Nanobody mutations against a TetR-like C-terminal domain

The site poses a mixed chemical problem: its helices display hydrophobic side chains beside acidic and basic ones, so a binder must cover nonpolar surface without stranding charges. The target is the tetracyclin repressor-like C-terminal domain-containing protein from Planotetraspora silvatica, possibly just one domain of it. All structures and binding effects here are computed, not measured.

Target: MAGEAVLRKRFEQARDDGSLPEGVEPRVLATYVTALSQGIAVEAASGTPRADLDAMIDLALERLPWE

Starting nanobody, the initial lead: QVQLQESGGGLVQAGGSLRLSCAASGSVFYIIYMGWYRQAPGKEREFVAGIYSNGRAYYADSVKGRFTISRDNAKNTVYLQMNSLKPEDTAVYYCAVNTNLVPYGGRLPPDEVDYWGQGTQVTVSS

Predicted complex (target, then binder):
Amino acid sequence: MAGEAVLRKRFEQARDDGSLPEGVEPRVLATYVTALSQGIAVEAASGTPRADLDAMIDLALERLPWE
Amino acid sequence: QVQLQESGGGLVQAGGSLRLSCAASGSVFYIIYMGWYRQAPGKEREFVAGIYSNGRAYYADSVKGRFTISRDNAKNTVYLQMNSLKPEDTAVYYCAVNTNLVPYGGRLPPDEVDYWGQGTQVTVSS
């Protein structure tokens, strides 16, 4: 997907700049984040309550190595 | 498809305040991220403020403490309260929406934005 390729490039840059934790592969992380975003979209379309979707965003922001 | 309509721009004297609004409409169930960007004549579009659906907000250093981003999820609307405005804040302000999670520390680069508004002019006179 086009967004995944751009995300991969961003994580490669973060690795080169020292911002990405050791052992985290840019390709794999980009795929993982893309899959998570797709899953959130599916849950939303399936009627998952907004509070639960917001909680998934909380979890993603707290647990993924991107800040 | 998501359509964005900004409002609230205008002319204001330095030290004044403005409140921008942007309503999102279209075929979308959940908007993960909404943001504000600006572009002054001859300059590149730059991040101003962004906010996730859970309410976590991020600001450019140049506006921190003066601008406040907020959103009303029921209306799919994002707001930018701009206080203590300076001539340097003069720009076209653009609303932005992402329906995908993108991990840039909340400061989403312009080239990662999924949907843009048409822009609203803010002019701050000295």

Numbering is sequential along each chain, not by an antibody scheme. Mutations always refer to the binder, and each trial is made on the current lead.

Trial 1. P103G and Y104R alter CDR3, where P103 rests on target L7, F11 and W66, and Y104 on target R10. On the matter of this pair, predicted binding improves, and it becomes the current lead. G103 only grazes target R10 and W66, while R104 meets target E67. Glycine may free the loop, and arginine suits the acidic chain end, but their effects are not separable.

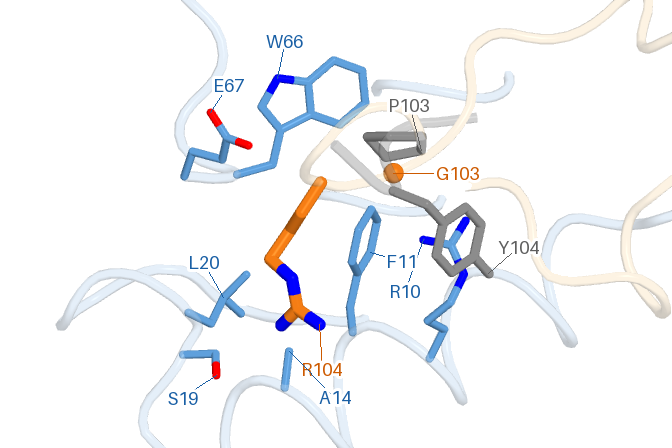
Y104R and P103G near target R10, F11, W66 and E67, with old side chains gray, new ones orange and target residues blue. Here and below, any dashes link polar atoms that lie close in one sampled model; the text follows the consensus of the predictions, so the two can differ.

Trial 2. N54R replaces a CDR2 residue that touches target D54 and I57 and hydrogen-bonds to D58; V102M replaces a CDR3 valine grazing R10 and W66. Scoring predicts a place below the current lead. R54 forms a salt bridge with target D58, and M102 reaches G3, V6 and L7. Lost packing on target I40, I57 and R10, plus binder R104 nearing the like-charged R10, may outweigh those gains.

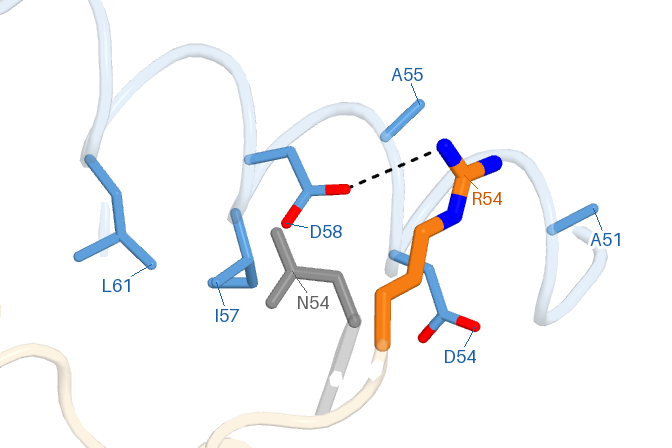
N54R beside target D54, I57 and D58.

Trial 3. Y30F and I32F in CDR1 accompany V102M. Y30 lies against target I40, A44, R50 and L53, hydrogen-bonding to D54 and the L53 and D54 backbone. I32 touches target I40 and I57, and V102 skims R10 and W66. With these mutations, the binder is predicted to bind far less avidly. No reliable complex emerges, so the cause is unresolved.

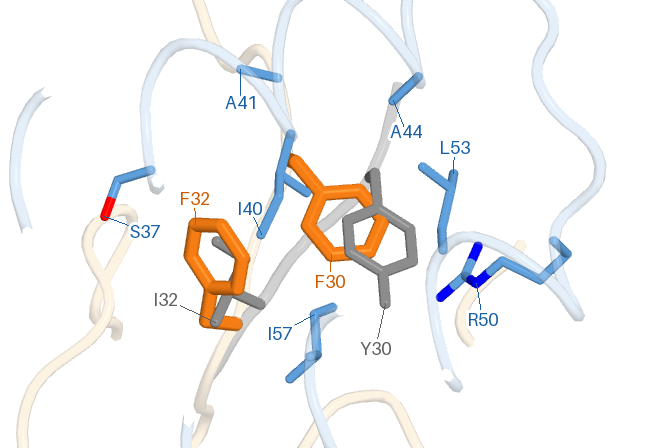
Y30F and I32F near target I40, A44, L53 and I57.

Trial 4. Y30P, S53E and P109L replace that same tyrosine, a CDR2 serine hydrogen-bonded to target D54, and a CDR3 proline against R10. When they are applied, modelled binding weakens sharply. The placement is uncertain, but proline cannot cover what a ring does, and glutamate would plausibly repel target D54.

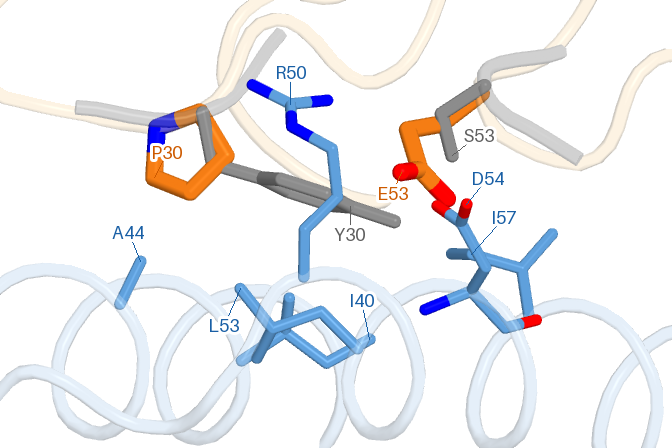
Y30P and S53E, overlaid on the earlier pose, near target I40, R50 and D54.

Trial 5. L101R and E112D change CDR3. L101 contacts target L36, I57 and W66, with a backbone hydrogen bond to S37; E112 touches V6 and ion-pairs with R10. Flag on this pair: a large predicted affinity loss. No dependable binding geometry results. Burying arginine in a hydrophobic patch is a likely cost.

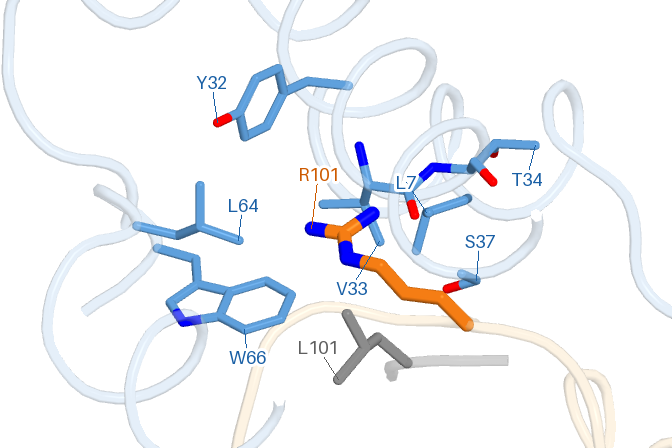
L101R, overlaid on the earlier pose, near target V33, S37 and W66.

Trial 6. N54I, R107Q and E112D replace the hydrogen-bond partner of target D58, a CDR3 arginine brushing R10, and the glutamate paired with R10. If tested, the variant should come out about level with the current lead, which stays. I54 lies against target D54, I57 and D58, Q107 makes no lasting contact, and the shorter D112 keeps only V6. New packing, including binder L101 on target V33, may offset the lost polar bonds.

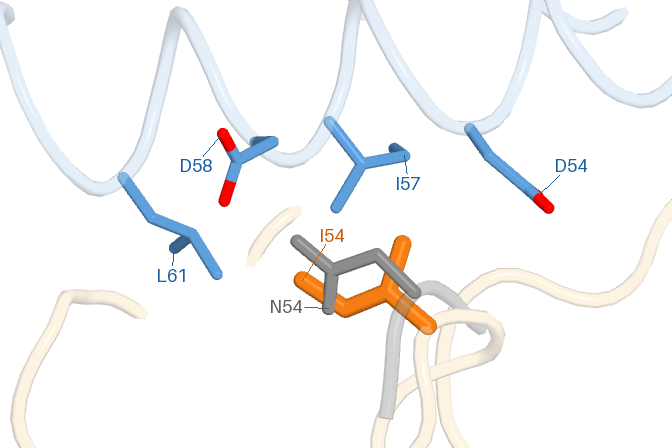
N54I beside target D54, I57 and D58.

Trial 7. F29Y, Y30M and E112W change the CDR1 ring on target A44 and A45, its hydrogen-bonding neighbour, and the partner of target R10. On the matter of these three, predicted binding suffers. The pose shifts: Y29 keeps only target A45, and M30 only R50 and L53. W112 spreads over target R10, F11, A14 and W66 and hydrogen-bonds to Q13, while binder D114 takes over the salt bridge. These gains apparently do not repay the thinner CDR1 packing.

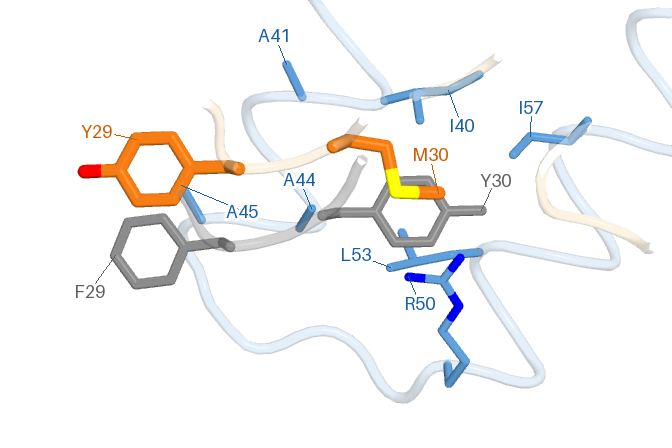
Y30M and F29Y near target I40, A44, A45, R50 and L53.

Trial 8. S53R and R56Q alter CDR2, where S53 hydrogen-bonds to target D54, and R56 touches L61 and ion-pairs with E62. Scoring predicts a place far below the current lead. The complex is too uncertain to read. Arginine may be too bulky at 53 despite its complementary charge, and glutamine cannot form a salt bridge.

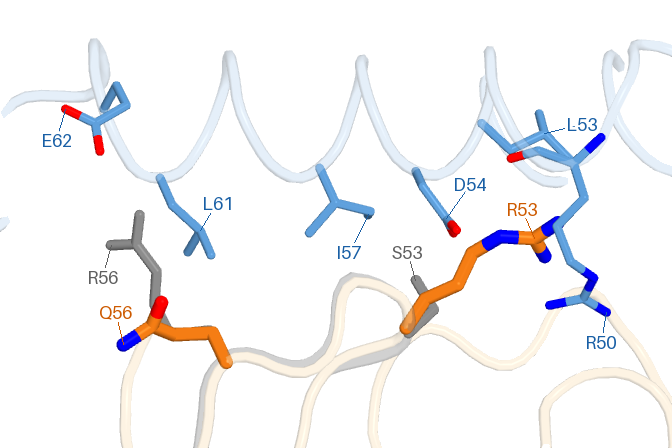
S53R and R56Q, overlaid on the earlier pose, near target D54, L61 and E62.

Trial 9. Y30F, V102M and P109K remove the hydroxyl near target D54, the valine skimming R10 and W66, and the proline against R10. With these mutations, the binder is predicted to bind more avidly, and this becomes the current lead. F30 gives up the hydrogen bonds but covers target I40, A44, R50, L53 and I57, suggesting that the ring is what counts. M102 meets target L7 and bonds to R10 through its backbone, K109 has no stable contact, and binder R56 pairs with target D58. Trial 3 differs only in having I32F instead of P109K, so context matters.

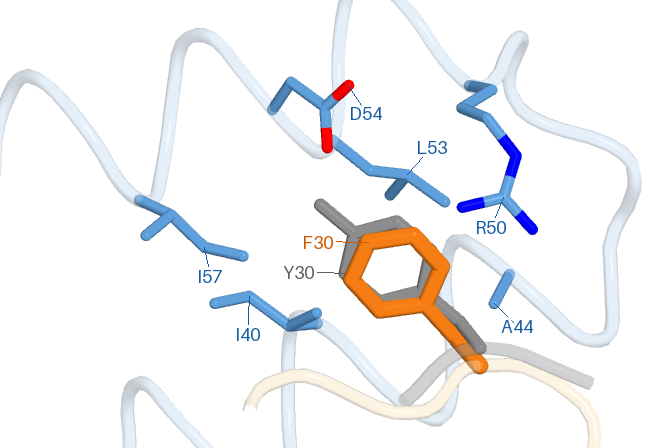
Y30F among target I40, A44, R50, L53 and I57.

Trial 10. I32F enlarges a residue touching target I57, and G105D changes a CDR3 glycine without steady contact. When they are applied, predicted binding persists about unchanged, and the current lead stays. F32 adds target S37 and I40, while D105 stays clear. Binder F29 leaves target A44 and A45, and F30 trades R50 for A41, so the extra bulk seems mainly to redistribute packing.

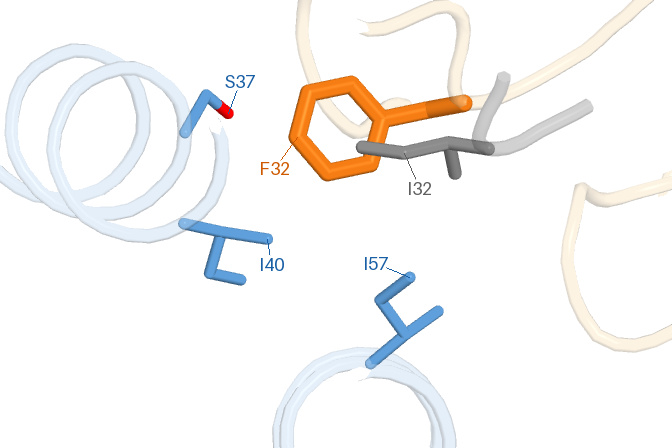
I32F beside target S37, I40 and I57.

Trial 11. Y52Q, N54F and R104S replace a CDR2 ring on target L61, the partner of D58, and an arginine that now touches W66 and hydrogen-bonds to the L61 and L64 backbone. Flag on this set: a steep predicted drop in affinity. No trustworthy pose is found. Serine is probably too short to reach those carbonyls, though all three mutations may contribute.

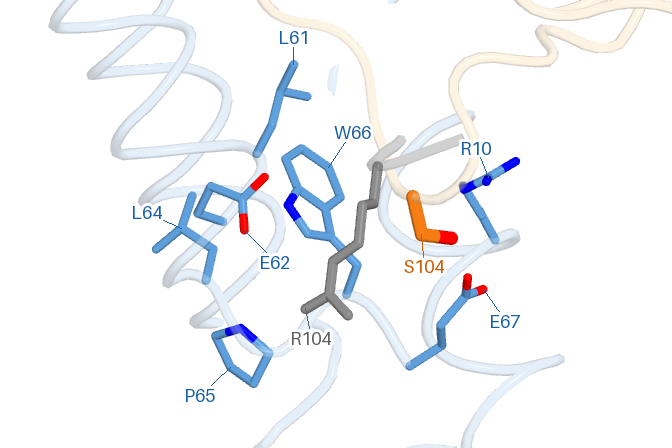
R104S, overlaid on the earlier pose, near target L61, L64 and W66.

Trial 12. Y33L in CDR1 and V113I in CDR3 change residues with no steady target contact. If tested, the pair should come out ahead, and it becomes the current lead. Neither new side chain engages the target. Binder M102 gains target V6 and F29 loses A44, which hardly explains the result; an indirect effect on loop shape is possible.

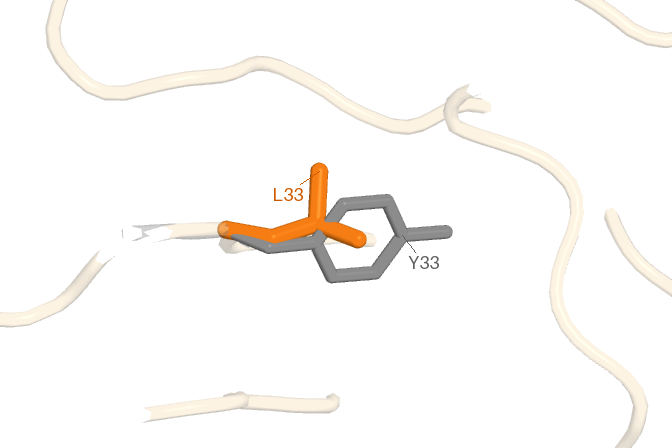
Y33L, with no target residue close enough to draw.

Trial 13. I32F and N54R replace the isoleucine on target I57 and the asparagine bonded to D58. On the matter of this pair, predicted binding suffers badly. F32 again spans target S37, I40 and I57, and R54 pairs with D54 rather than D58. Binder F29 loses target A45, and R104 loses both bonds to the target backbone, suggesting that the larger residues unseat distant contacts.

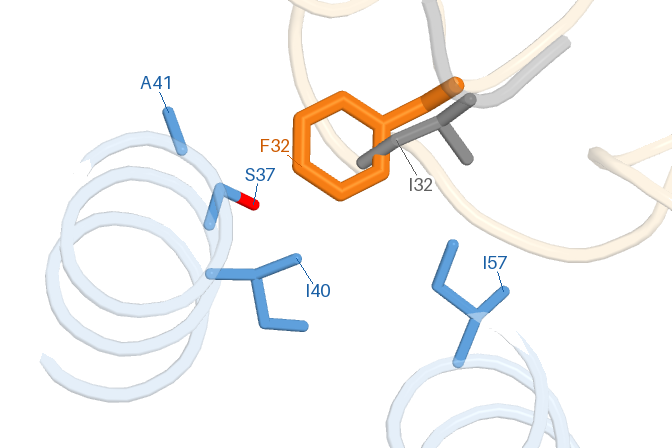
I32F near target S37, I40, A41 and I57.

Trial 14. R104L, D111S and E112I strip charges from CDR3: R104 bonds to the target L61 and L64 backbone, D111 grazes V6, and E112 touches V6 and pairs with R10. Scoring predicts a place far below the current lead. No convincing pose remains. Leucine and isoleucine cannot supply those polar bonds, which may locate the loop.

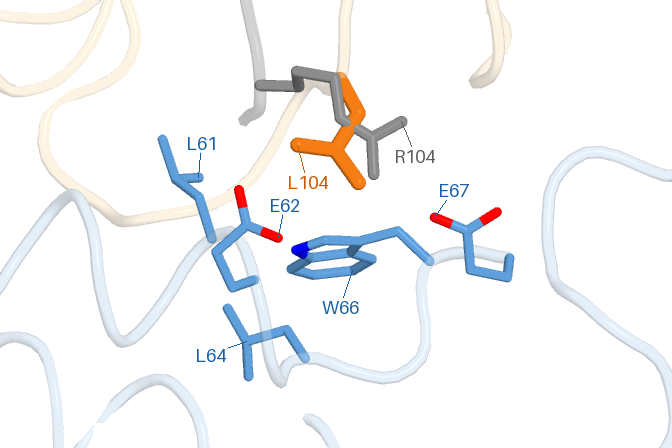
R104L near target L61, L64 and W66.

Trial 15. F29S and I32F change the CDR1 residues on target A45 and I57, respectively. With both, the binder is expected to bind much less avidly. S29 merely brushes target A41, while F32 covers S37, I40 and I57. Binder F30 slips off target R50 and L53, and S53 loses its bond to D54. A new ring at 32 apparently cannot replace the one at 29.

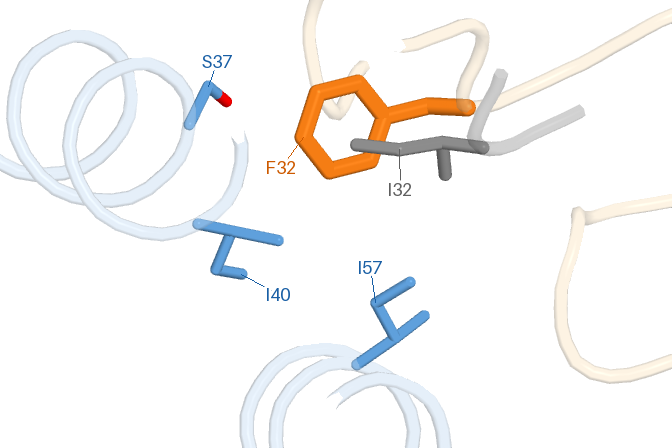
I32F with target S37, I40 and I57.

Trial 16. N54Y, L101Y and G103L enlarge the partner of target D58, the leucine on L36 and W66, and the glycine skimming R10, L61 and W66. When they are applied, modelled binding weakens greatly. The binder has no well-defined placement; crowding around target W66 is one possible cause.

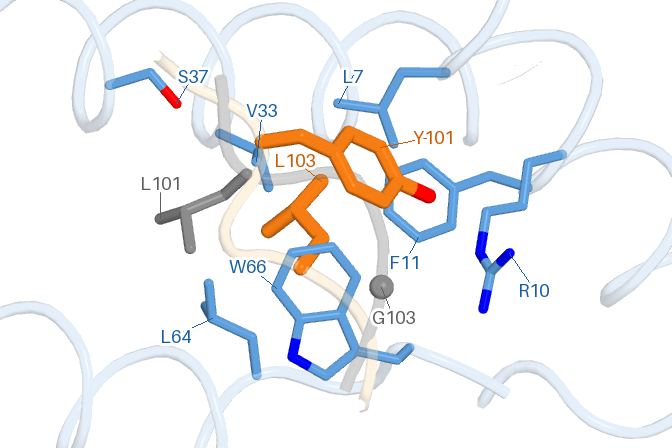
L101Y and G103L, overlaid on the earlier pose, near target L7, S37 and W66.

Trial 17. F30L replaces the ring spanning target I40, A44, R50, L53 and I57, and N100I a CDR3 asparagine against S37. Flag on this pair: a major predicted affinity loss. L30 only grazes target I40 and A44, while I100 touches T34 and S37. Binder M102 and R104 lose their hydrogen bonds. Leucine probably underfills the ring's site, though N100I may also disturb CDR3.

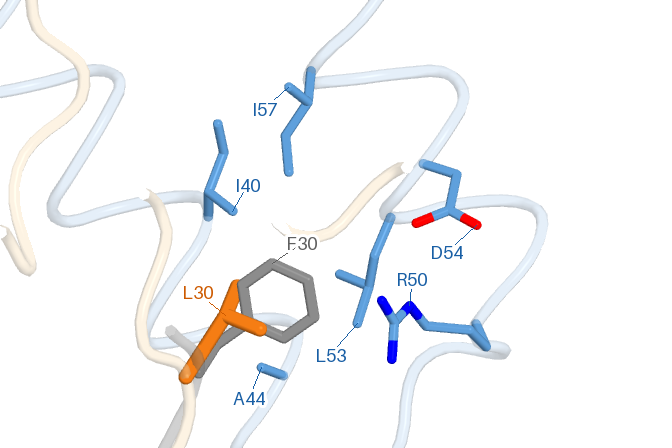
F30L near target I40, A44, R50, L53 and I57.

The best design is the trial 12 lead, carrying Y30F, Y33L, V102M, P103G, Y104R, P109K and V113I. It is predicted to bind far better than the start, with moderate confidence in its interface.

Final sequence: QVQLQESGGGLVQAGGSLRLSCAASGSVFFIILMGWYRQAPGKEREFVAGIYSNGRAYYADSVKGRFTISRDNAKNTVYLQMNSLKPEDTAVYYCAVNTNLMGRGGRLKPDEIDYWGQGTQVTVSS

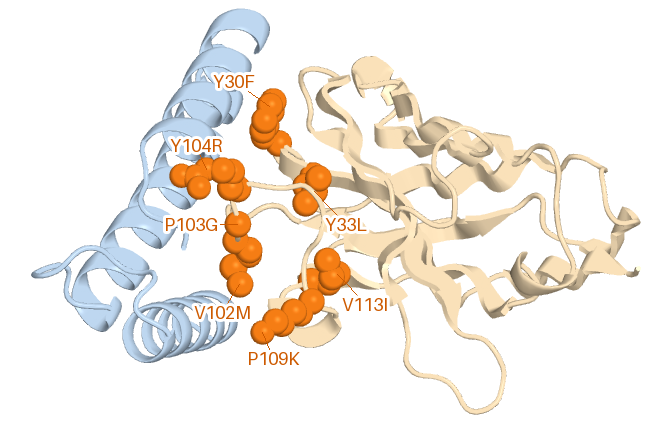
The final complex, with the target pale blue, the binder pale orange and side chains that differ from the start as orange spheres.

No trial changes a single residue, so preferences at individual positions remain inferences. The predictions favor an aromatic ring at binder 30 over target I40, A44, L53 and I57, flanked by F29 and I32. In CDR3 they favor L101 against target L36 and W66, M102 on V6 and L7, glycine at 103, and R104 reaching the L61 and L64 backbone. In CDR2, Y52 covers target L61, while compact S53 and N54, together with R56, meet the acidic D54 and D58. E112 complements target R10, though that salt bridge and the N54 hydrogen bond can be traded away without clear predicted cost.

The predictions discourage removing the rings at binder 29 or 30, putting charged or aromatic bulk at 53, 54 or 101, and giving up arginine at 104. Phenylalanine at 32 adds contacts but never accompanies a predicted gain, so a larger side chain looks worthwhile only if the rest of the interface stays seated.